Client: What are the two sequences?

Consultant: The target, a phage protein from Ruminiclostridium, is MVNSIIDAIASKLGEELGEGFTIYKEVQEQGLDIPCFFIFLRTSNQKKMIGRRYFREQQFTVEYHPGTDSRKAEINDMIDRLNEILEYVTADGDLYRGTKMNCEAADGILRFYVNYNYYVYRQDEAADTMGSAEISSGIKND

The starting binder, a 65-residue minibinder, is DKRRVEQAKEHFLYALEDKDSDEYQEERKHLIKLLKKYGLDPEKTLSDLEKQYEKEVDEDLFNNQ

Folding the sequences together gives this model.
């Protein structure tokens, strides 16, 4: 799920901003192609709900490295654009709403934070005596 | 498109577990805004979702107890 949302964020950025930005999902050992984005999960939390439901709070970072000439102006413009662009993303056909949007700019880099939270439903053994792939994954992570 | 409304309904529905939370207040506000945008009745929709939540909780307790 997390990787699908990261891919959805990257796709949304490409659709709305066009070809002028390189998108990285992994640490780069060599020089960056700027302007660019890094996209990664910053924090993850799971809360047990009533019944078999869990709520996952997933905070992502969209880190923007602007071009060379008007960095502060590019960052300010990008803040406005990201607030609109990241309002919704679609991952594997499911719609996710961006919430708790906030950002900080330091050392010429914008770090934009957004949550894409979702509910998961866990089957328990009373309803299914055979371990499913979903149930096995949840048990290992509990 | 109604997918945004359905997403907002789901999140409001399950935020009903804790009406004192910031999540509940934000989801309620967002759903109302979206319903008005699409010409739907917020009062009826919120009431229906509260009833749905109570039913789902009752069924969950009955079926899993």
């Amino acid at each position: 799920m997390v990787n699908s949302i990261i891919d959805a964020i990257a796709s949304k950025l490409g659709e709305e901003l066009g070809e002028g930005f390189t998108i990285y999902k992994e640490v780069q050992e060599q020089g960056l192609d700027i302007p660019c984005f890094f996209i990664f999960l910053r924090t993850s939390n799971q809360k047990k709900m009533i019944g078999r439901r869990y709520f996952r709070e997933q905070q992502f970072t969209v880190e923007y490295h602007p071009g060379t000439d008007s960095r502060k102006a590019e960052i300010n413009d990008m803040i406005d654009r990201l607030n609109e662009i990241l309002e919704y993303v679609t991952a594997d056909g499911d719609l996710y709403r961006g919430t708790k949007m906030n950002c900080e700019a330091a050392d010429g880099i914008l770090r934009f934070y957004v949550n894409y939270n979702y509910y998961v439903y866990r089957q328990d053994e009373a309803a299914d005596t055979m371990g499913s792939a979903e149930i096995s994954s949840g048990i290992k992570n509990d | 498109d109604k997918r945004r409304v359905e997403q907002a309904k789901e999140h409001f529905l399950y935020a009903l577990e804790d009406k004192d939370s910031d999540e509940y207040q934000e989801e309620r506000k967002h759903l109302i805004k979206l319903l008005k945008k699409y010409g739907l009745d917020p009062e009826k929709t919120l009431s229906d979702l509260e009833k749905q939540y109570e039913k789902e909780v009752d069924e969950d307790l009955f079926n899993n107890q």

Client: Where does it sit?

Consultant: Against the target's strands, which present hydrophobic Met49, Ile50, Phe55 and Leu95, several tyrosines, and basic Lys47, Arg53 and Arg97. All structures and binding changes here are computed, not measured. Edited residues are always the binder's, and the partners I name are the target's.

Client: What does aspartate 60 to tyrosine do?

Consultant: Asp60, in helix 3, only grazes Ile50, Gly51, Arg52 and Tyr121. The edit is favored by the calculation and becomes the running best. Tyr60 rests on Ile50 and Gly51, probably covering them better than a small charged group can. The binder's Val57 also gains contact with Ile50.

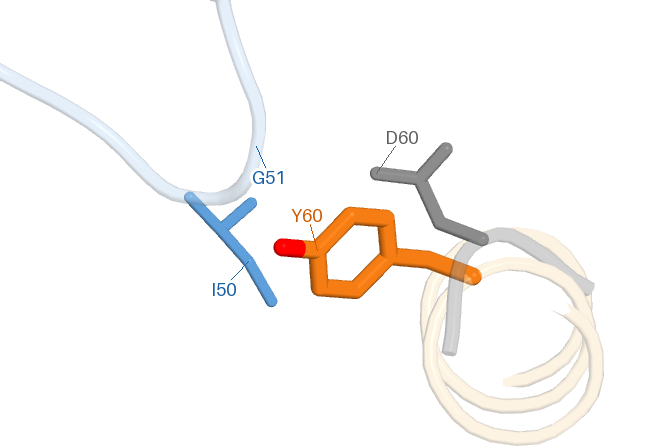
Aspartate 60 to tyrosine by target Ile50 and Gly51, with the old binder overlaid on the new pose: old side chain gray, new orange, target blue. Each close-up shows one of several predicted models, with close polar atoms joined by dashes; the description keeps to bonds found in a majority of the models.

Client: Arginine 3 to methionine, with aspartate 22 to glutamate?

Consultant: Arg3, in helix 1, touches Leu95 and hydrogen-bonds to Gly93's backbone; Asp22, in helix 2, has no steady partner. The pair is predicted to be harmless but is not kept. Met3 retains only Leu95 and Glu22 stays free, so that bond seems dispensable.

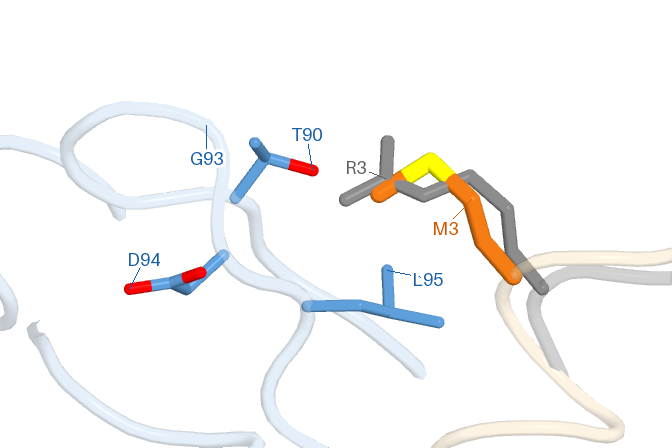
Arginine 3 to methionine near target Gly93 and Leu95.

Client: Aspartate 18 to tryptophan, with histidine 30 to tyrosine?

Consultant: Asp18, in a loop, salt-bridges Lys47. His30, in helix 2, hydrogen-bonds to Tyr88 and Arg97. The predicted effect is neutral, so nothing carries forward. Trp18 lies against Lys47, Met49 and Phe55, while Tyr30 bonds to Tyr88 and leans on Arg97. New packing may offset lost polar contacts.

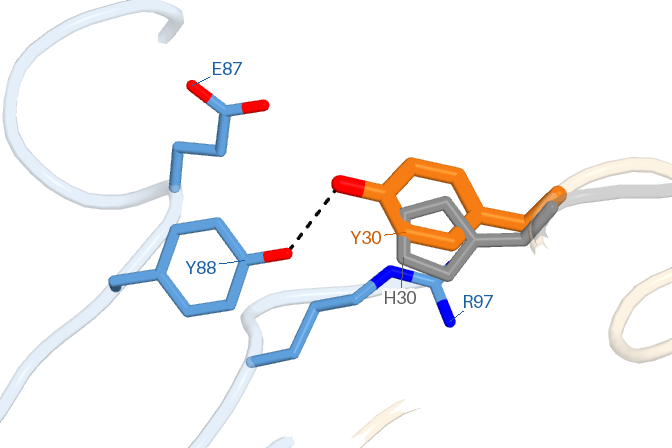
Histidine 30 to tyrosine near target Tyr88 and Arg97.

Client: Glutamate 17 to alanine, with tyrosine 60 to threonine?

Consultant: Glu17, in helix 1, contacts Met49 and Ile50, hydrogen-bonds to Ile50's backbone and salt-bridges Arg53. Tyr60 covers Ile50 and Gly51. This variant is strongly disfavored by the calculation. The pose shifts, with Ala17 touching only Arg53 and Thr60 skimming Tyr121. Both edits give up Ile50, a plausible cause.

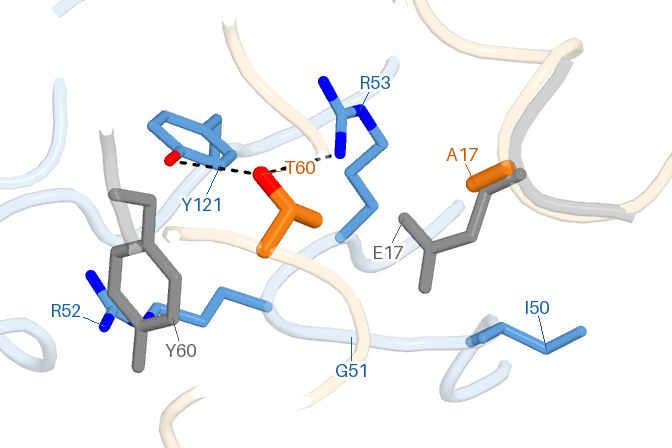
Glutamate 17 to alanine and tyrosine 60 to threonine near target Ile50 and Arg53, with the old binder overlaid on the new pose.

Client: And glutamate 17 to alanine, with tyrosine 60 back to aspartate?

Consultant: The same two residues around Ile50 are replaced. The variant underperforms badly in silico. Again the pose moves; Ala17 merely brushes Met49, and Asp60 brushes Ile50 and Gly51. Both look too short, though Glu17's share is not isolated.

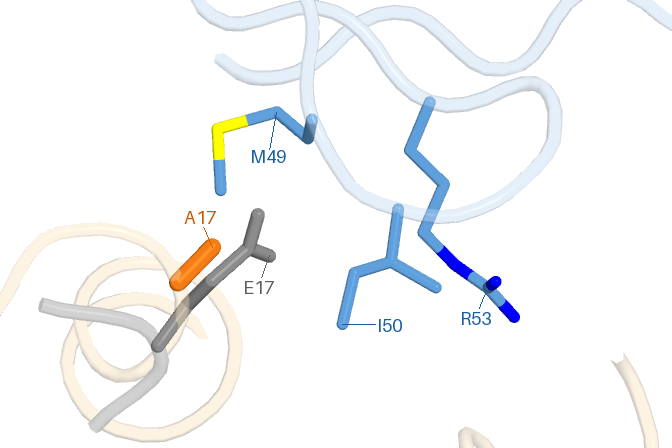
Glutamate 17 to alanine near target Met49, Ile50 and Arg53.

Client: Alanine 15 to tyrosine, with glutamate 23 to glycine?

Consultant: Ala15, in helix 1, lightly touches Tyr119; Glu23, in helix 2, lies on Phe55. The predicted effect is strongly negative, and no reliable pose emerges. Tyrosine might crowd the interface, or glycine might loosen the helix.

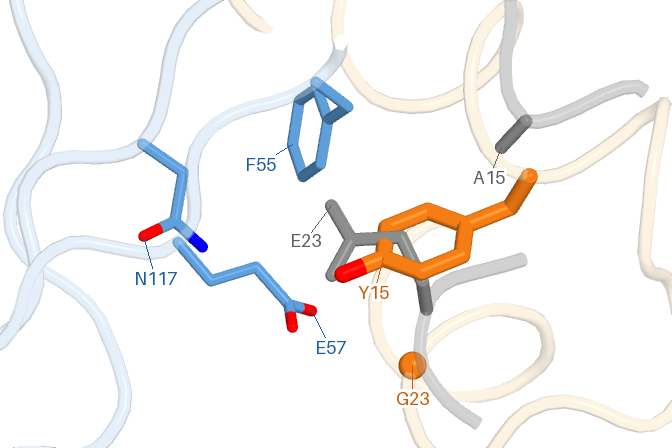
Glutamate 23 to glycine and alanine 15 to tyrosine, with target Phe55, Glu57 and Asn117.

Client: Arginine 4 to leucine, with glutamate 6 to lysine?

Consultant: In helix 1, Arg4 contacts Tyr88 and Leu95, while Glu6 has no lasting partner. The pair is predicted to be very harmful. Yet Leu4 keeps both partners and Lys6 stays free. The binder's Glu10 loses Ser136 and its Glu17 loses Arg53, but that also happens harmlessly in the Trp18 variant, so the contacts leave this unexplained.

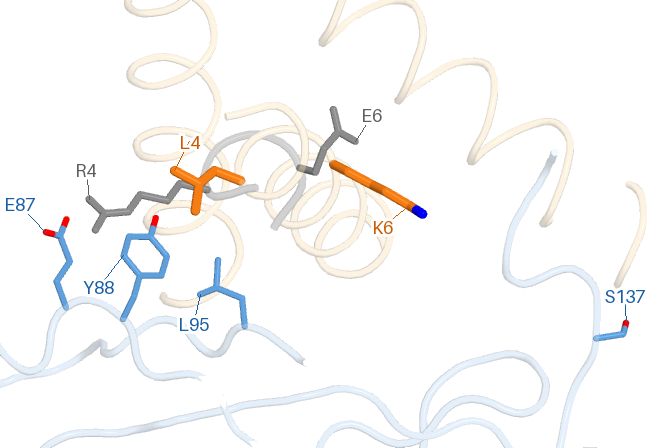
Arginine 4 to leucine and glutamate 6 to lysine, with target Tyr88 and Leu95.

Client: Leucine 34 to alanine, with tyrosine 53 to arginine?

Consultant: Leu34, in helix 2, grazes Tyr88; Tyr53, in helix 3, grazes Ile50 and the target's Arg53. The variant is disfavored by the calculation. Ala34 loses contact, and the new arginine sits near the target's Arg53. Repulsion is plausible, as is poorer packing within the binder.

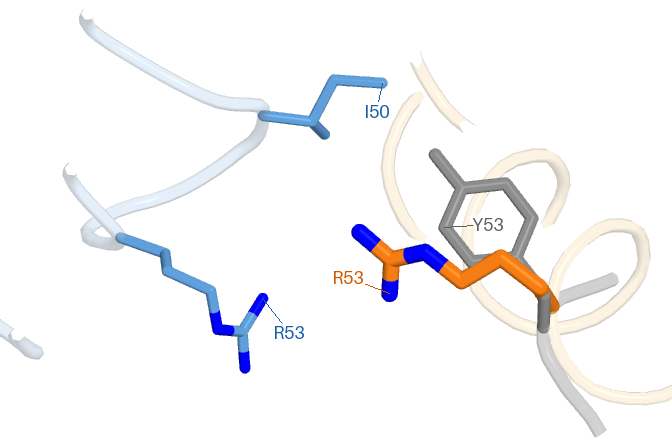
Tyrosine 53 to arginine near target Ile50 and Arg53.

Client: Arginine 4 to lysine, with glutamate 10 to tyrosine?

Consultant: Arg4 touches Tyr88 and Leu95; Glu10, also in helix 1, touches Ser136, Ser137 and Ile139. The calculation is indifferent, and the running best stands. Lys4 keeps Tyr88, while Tyr10 only skims Tyr121 and Glu134, suggesting the lost contacts matter little.

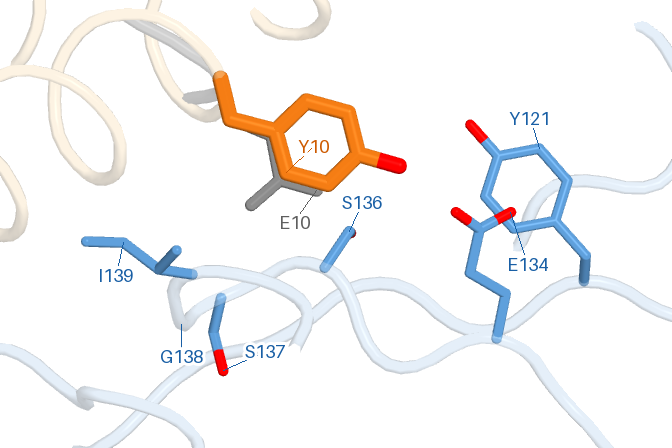
Glutamate 10 to tyrosine near target Tyr121, Glu134 and Ser136.

Client: Tyrosine 14 to alanine, with glutamate 17 to glutamine?

Consultant: Tyr14, in helix 1, lies against Arg53, Tyr119 and Ser136 and hydrogen-bonds to Tyr121. Glu17 holds Met49, Ile50 and Arg53. The calculation strongly disfavors the pair and finds no dependable pose. Losing the ring, the charge or both could be responsible.

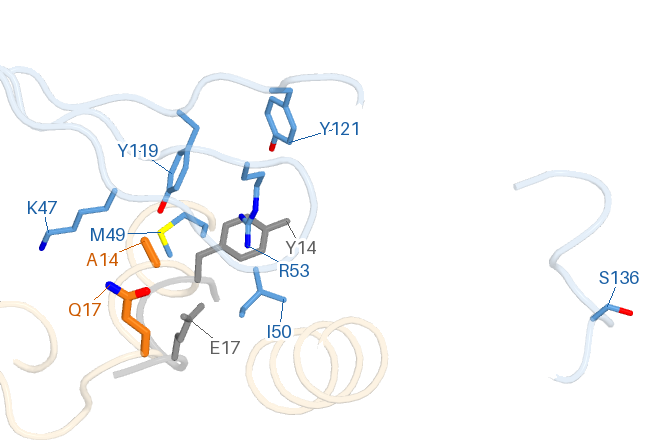
Tyrosine 14 to alanine and glutamate 17 to glutamine near target Ile50, Arg53 and Tyr119.

Client: Tyrosine 60 to glycine by itself?

Consultant: Tyr60 sits over Ile50 and Gly51. The edit is predicted to be very harmful. Gly60 makes no steady contact, and the binder's Val57 loses Ile50 too. The ring probably holds helix 3 against this patch, and glycine may also weaken the helix.

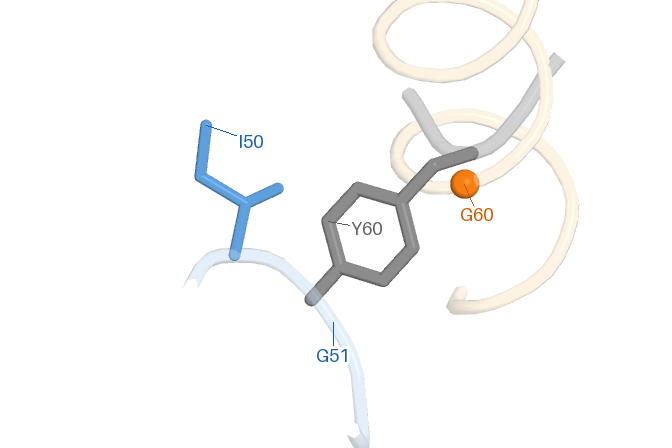
Tyrosine 60 to glycine near target Ile50 and Gly51.

Client: Aspartate 18 to asparagine, with glutamate 23 to isoleucine?

Consultant: Asp18 pairs with Lys47, and Glu23 contacts Phe55. The variant performs about equally in silico and is set aside. Asn18 scarcely reaches Lys47, while Ile23 keeps Phe55. Either both edits are mild or they cancel.

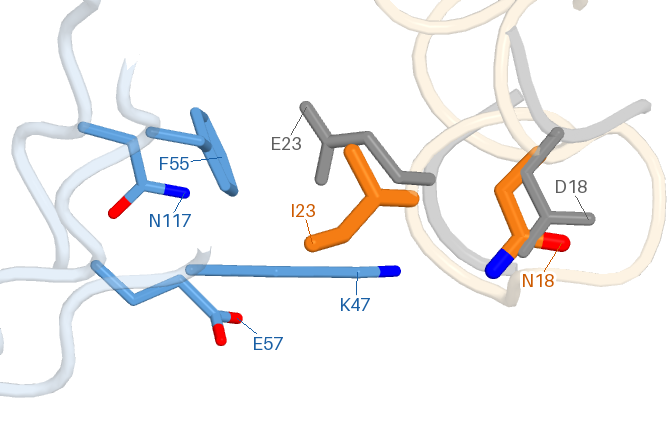
Glutamate 23 to isoleucine and aspartate 18 to asparagine near target Phe55 and Lys47.

Client: Arginine 3 to isoleucine, with histidine 11 to valine?

Consultant: Arg3 engages Gly93 and Leu95; His11, in helix 1, rests on Tyr119. The predicted effect is markedly negative. Ile3 keeps Leu95, but Val11 only brushes Tyr119, Ser137 and Gly138. Since Met3 is tolerated, suspicion falls on losing histidine's ring, although both new residues are β-branched and suit helices less well.

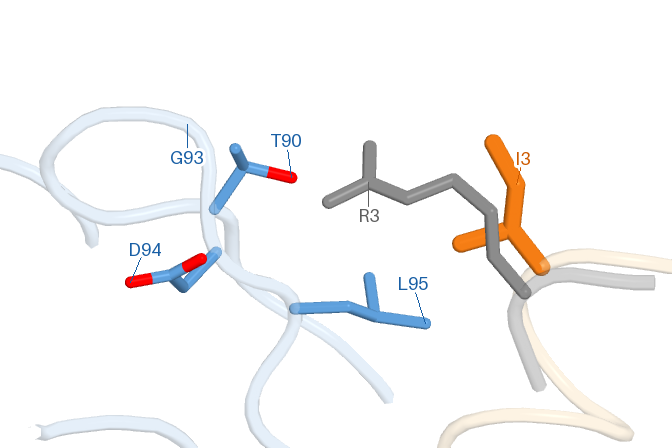
Arginine 3 to isoleucine near target Gly93 and Leu95.

Client: Glutamate 6 to glutamine, with tyrosine 14 to glutamate?

Consultant: Glu6 has no regular partner, whereas Tyr14 spans Arg53, Tyr119, Tyr121 and Ser136. This variant underperforms severely in silico, without a trustworthy pose. The likelier cause is a charge replacing the ring, despite the target's Arg53 nearby.

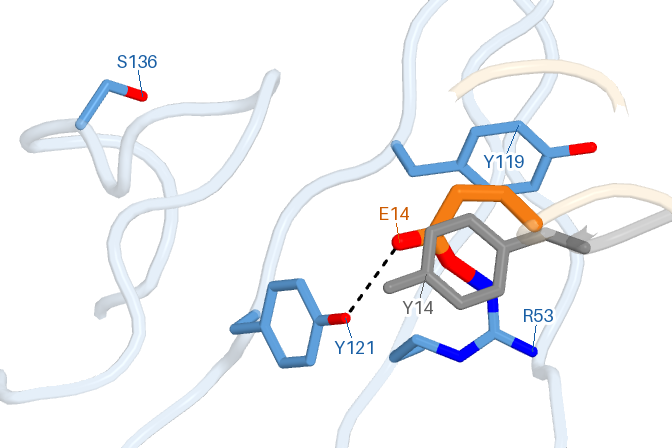
Tyrosine 14 to glutamate near target Arg53, Tyr119 and Tyr121.

Client: Glutamate 26 to aspartate, with histidine 30 to asparagine?

Consultant: In helix 2, Glu26 now hardly reaches Arg97, while His30 bonds to it and Tyr88. The pair is predicted to be helpful and joins Tyr60 in the running best. Asp26 salt-bridges Arg97; Asn30 rests against Arg97 without histidine's hydrogen bonds. The shorter acid may place its charge better, but neither edit is isolated.

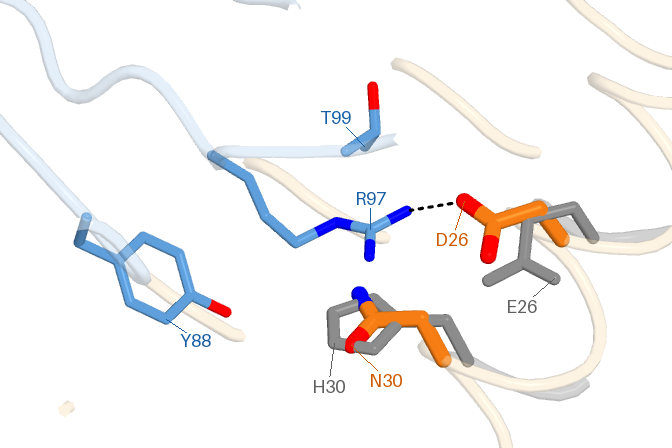
Histidine 30 to asparagine and glutamate 26 to aspartate near target Tyr88 and Arg97.

Client: Tyrosine 14 to glutamine?

Consultant: Tyr14 contacts Arg53 and Tyr119 and bonds to Tyr121. The predicted effect is negative. Gln14 keeps only Tyr119, and the binder's His11 loses its own contact there. A flexible amide apparently cannot replace the broad ring.

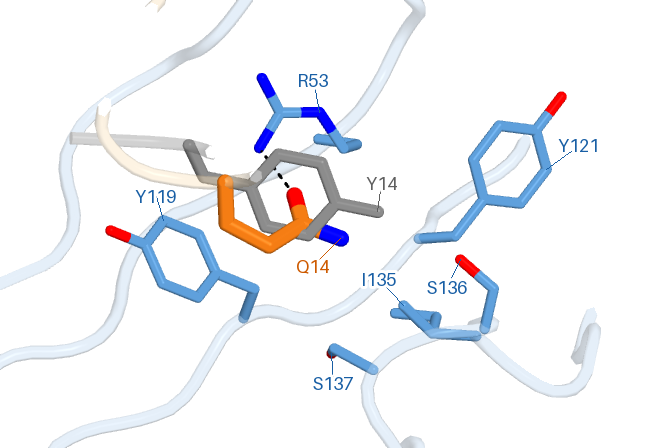
Tyrosine 14 to glutamine near target Arg53, Tyr119 and Tyr121.

Client: Tyrosine 14 to tryptophan?

Consultant: Tyr14 starts with the same three partners. The edit is predicted to be harmless, with no gain, so tyrosine stays. Trp14 covers Arg53 and Tyr119 without bonding to Tyr121, suggesting that the aromatic face matters more than the hydroxyl.

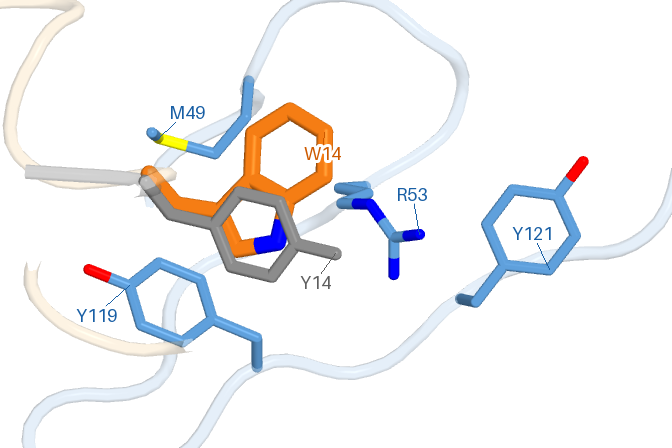
Tyrosine 14 to tryptophan near target Arg53, Tyr119 and Tyr121.

Client: Glutamine 7 to leucine, with glutamate 23 to isoleucine?

Consultant: Gln7, in helix 1, touches Leu95. Glu23 contacts Phe55 and salt-bridges Lys100 but lies near negative Glu57. This variant outperforms the running best in silico and replaces it. Leu7 nestles against Leu95, Tyr96, Arg97 and Ile139. Ile23 keeps Phe55 without the repulsion, and the binder's Asp22 takes over Lys100. Ile23 brings no gain alongside Asn18, so Leu7's wider packing may matter more, though it never appears alone.

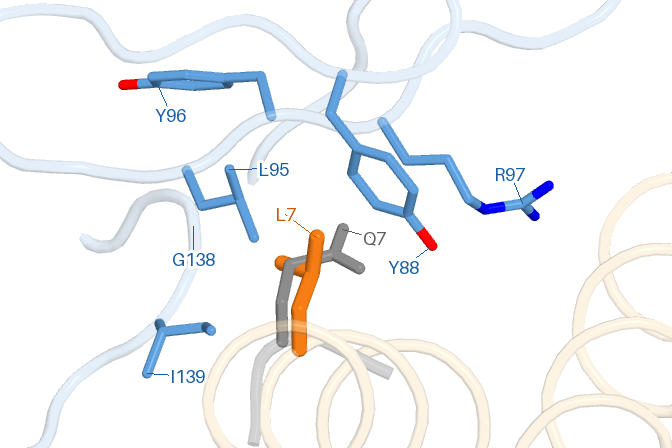
Glutamine 7 to leucine near target Leu95, Tyr96, Arg97 and Ile139.

Client: Which design is best overall?

Consultant: That one, carrying Leu7, Ile23, Asp26, Asn30 and Tyr60. It far outperforms the start in silico, with a confidently predicted interface. Its sequence is DKRRVELAKEHFLYALEDKDSDIYQDERKNLIKLLKKYGLDPEKTLSDLEKQYEKEVDEYLFNNQ

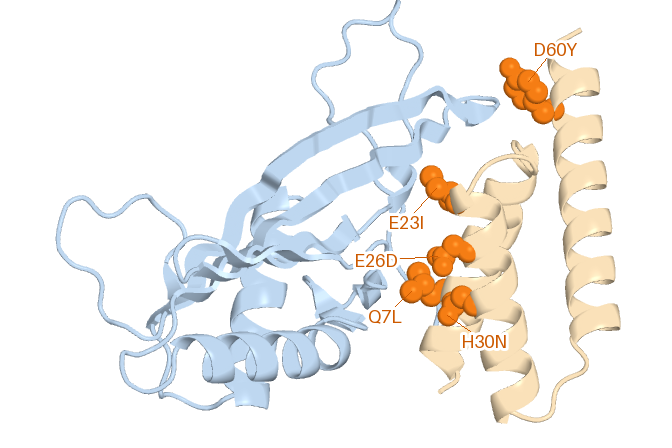
The final complex, target pale blue and binder pale orange, with side chains that differ from the start as orange spheres.

Client: What does this target want from a binder?

Consultant: The predictions favor an aromatic at binder position 14 against Arg53 and Tyr119, and tyrosine at 60 over Ile50 and Gly51. Less directly, since these come from paired edits, they favor leucine at 7 by Leu95, isoleucine at 23 on Phe55, and Asp26 with Asn30 around Arg97, while keeping His11 on Tyr119 and Glu17 at Ile50's backbone. They argue against small side chains at 60, nonaromatic ones at 14 and, more tentatively, shortening 17, glycine at 23 or positive charge facing the target's Arg53.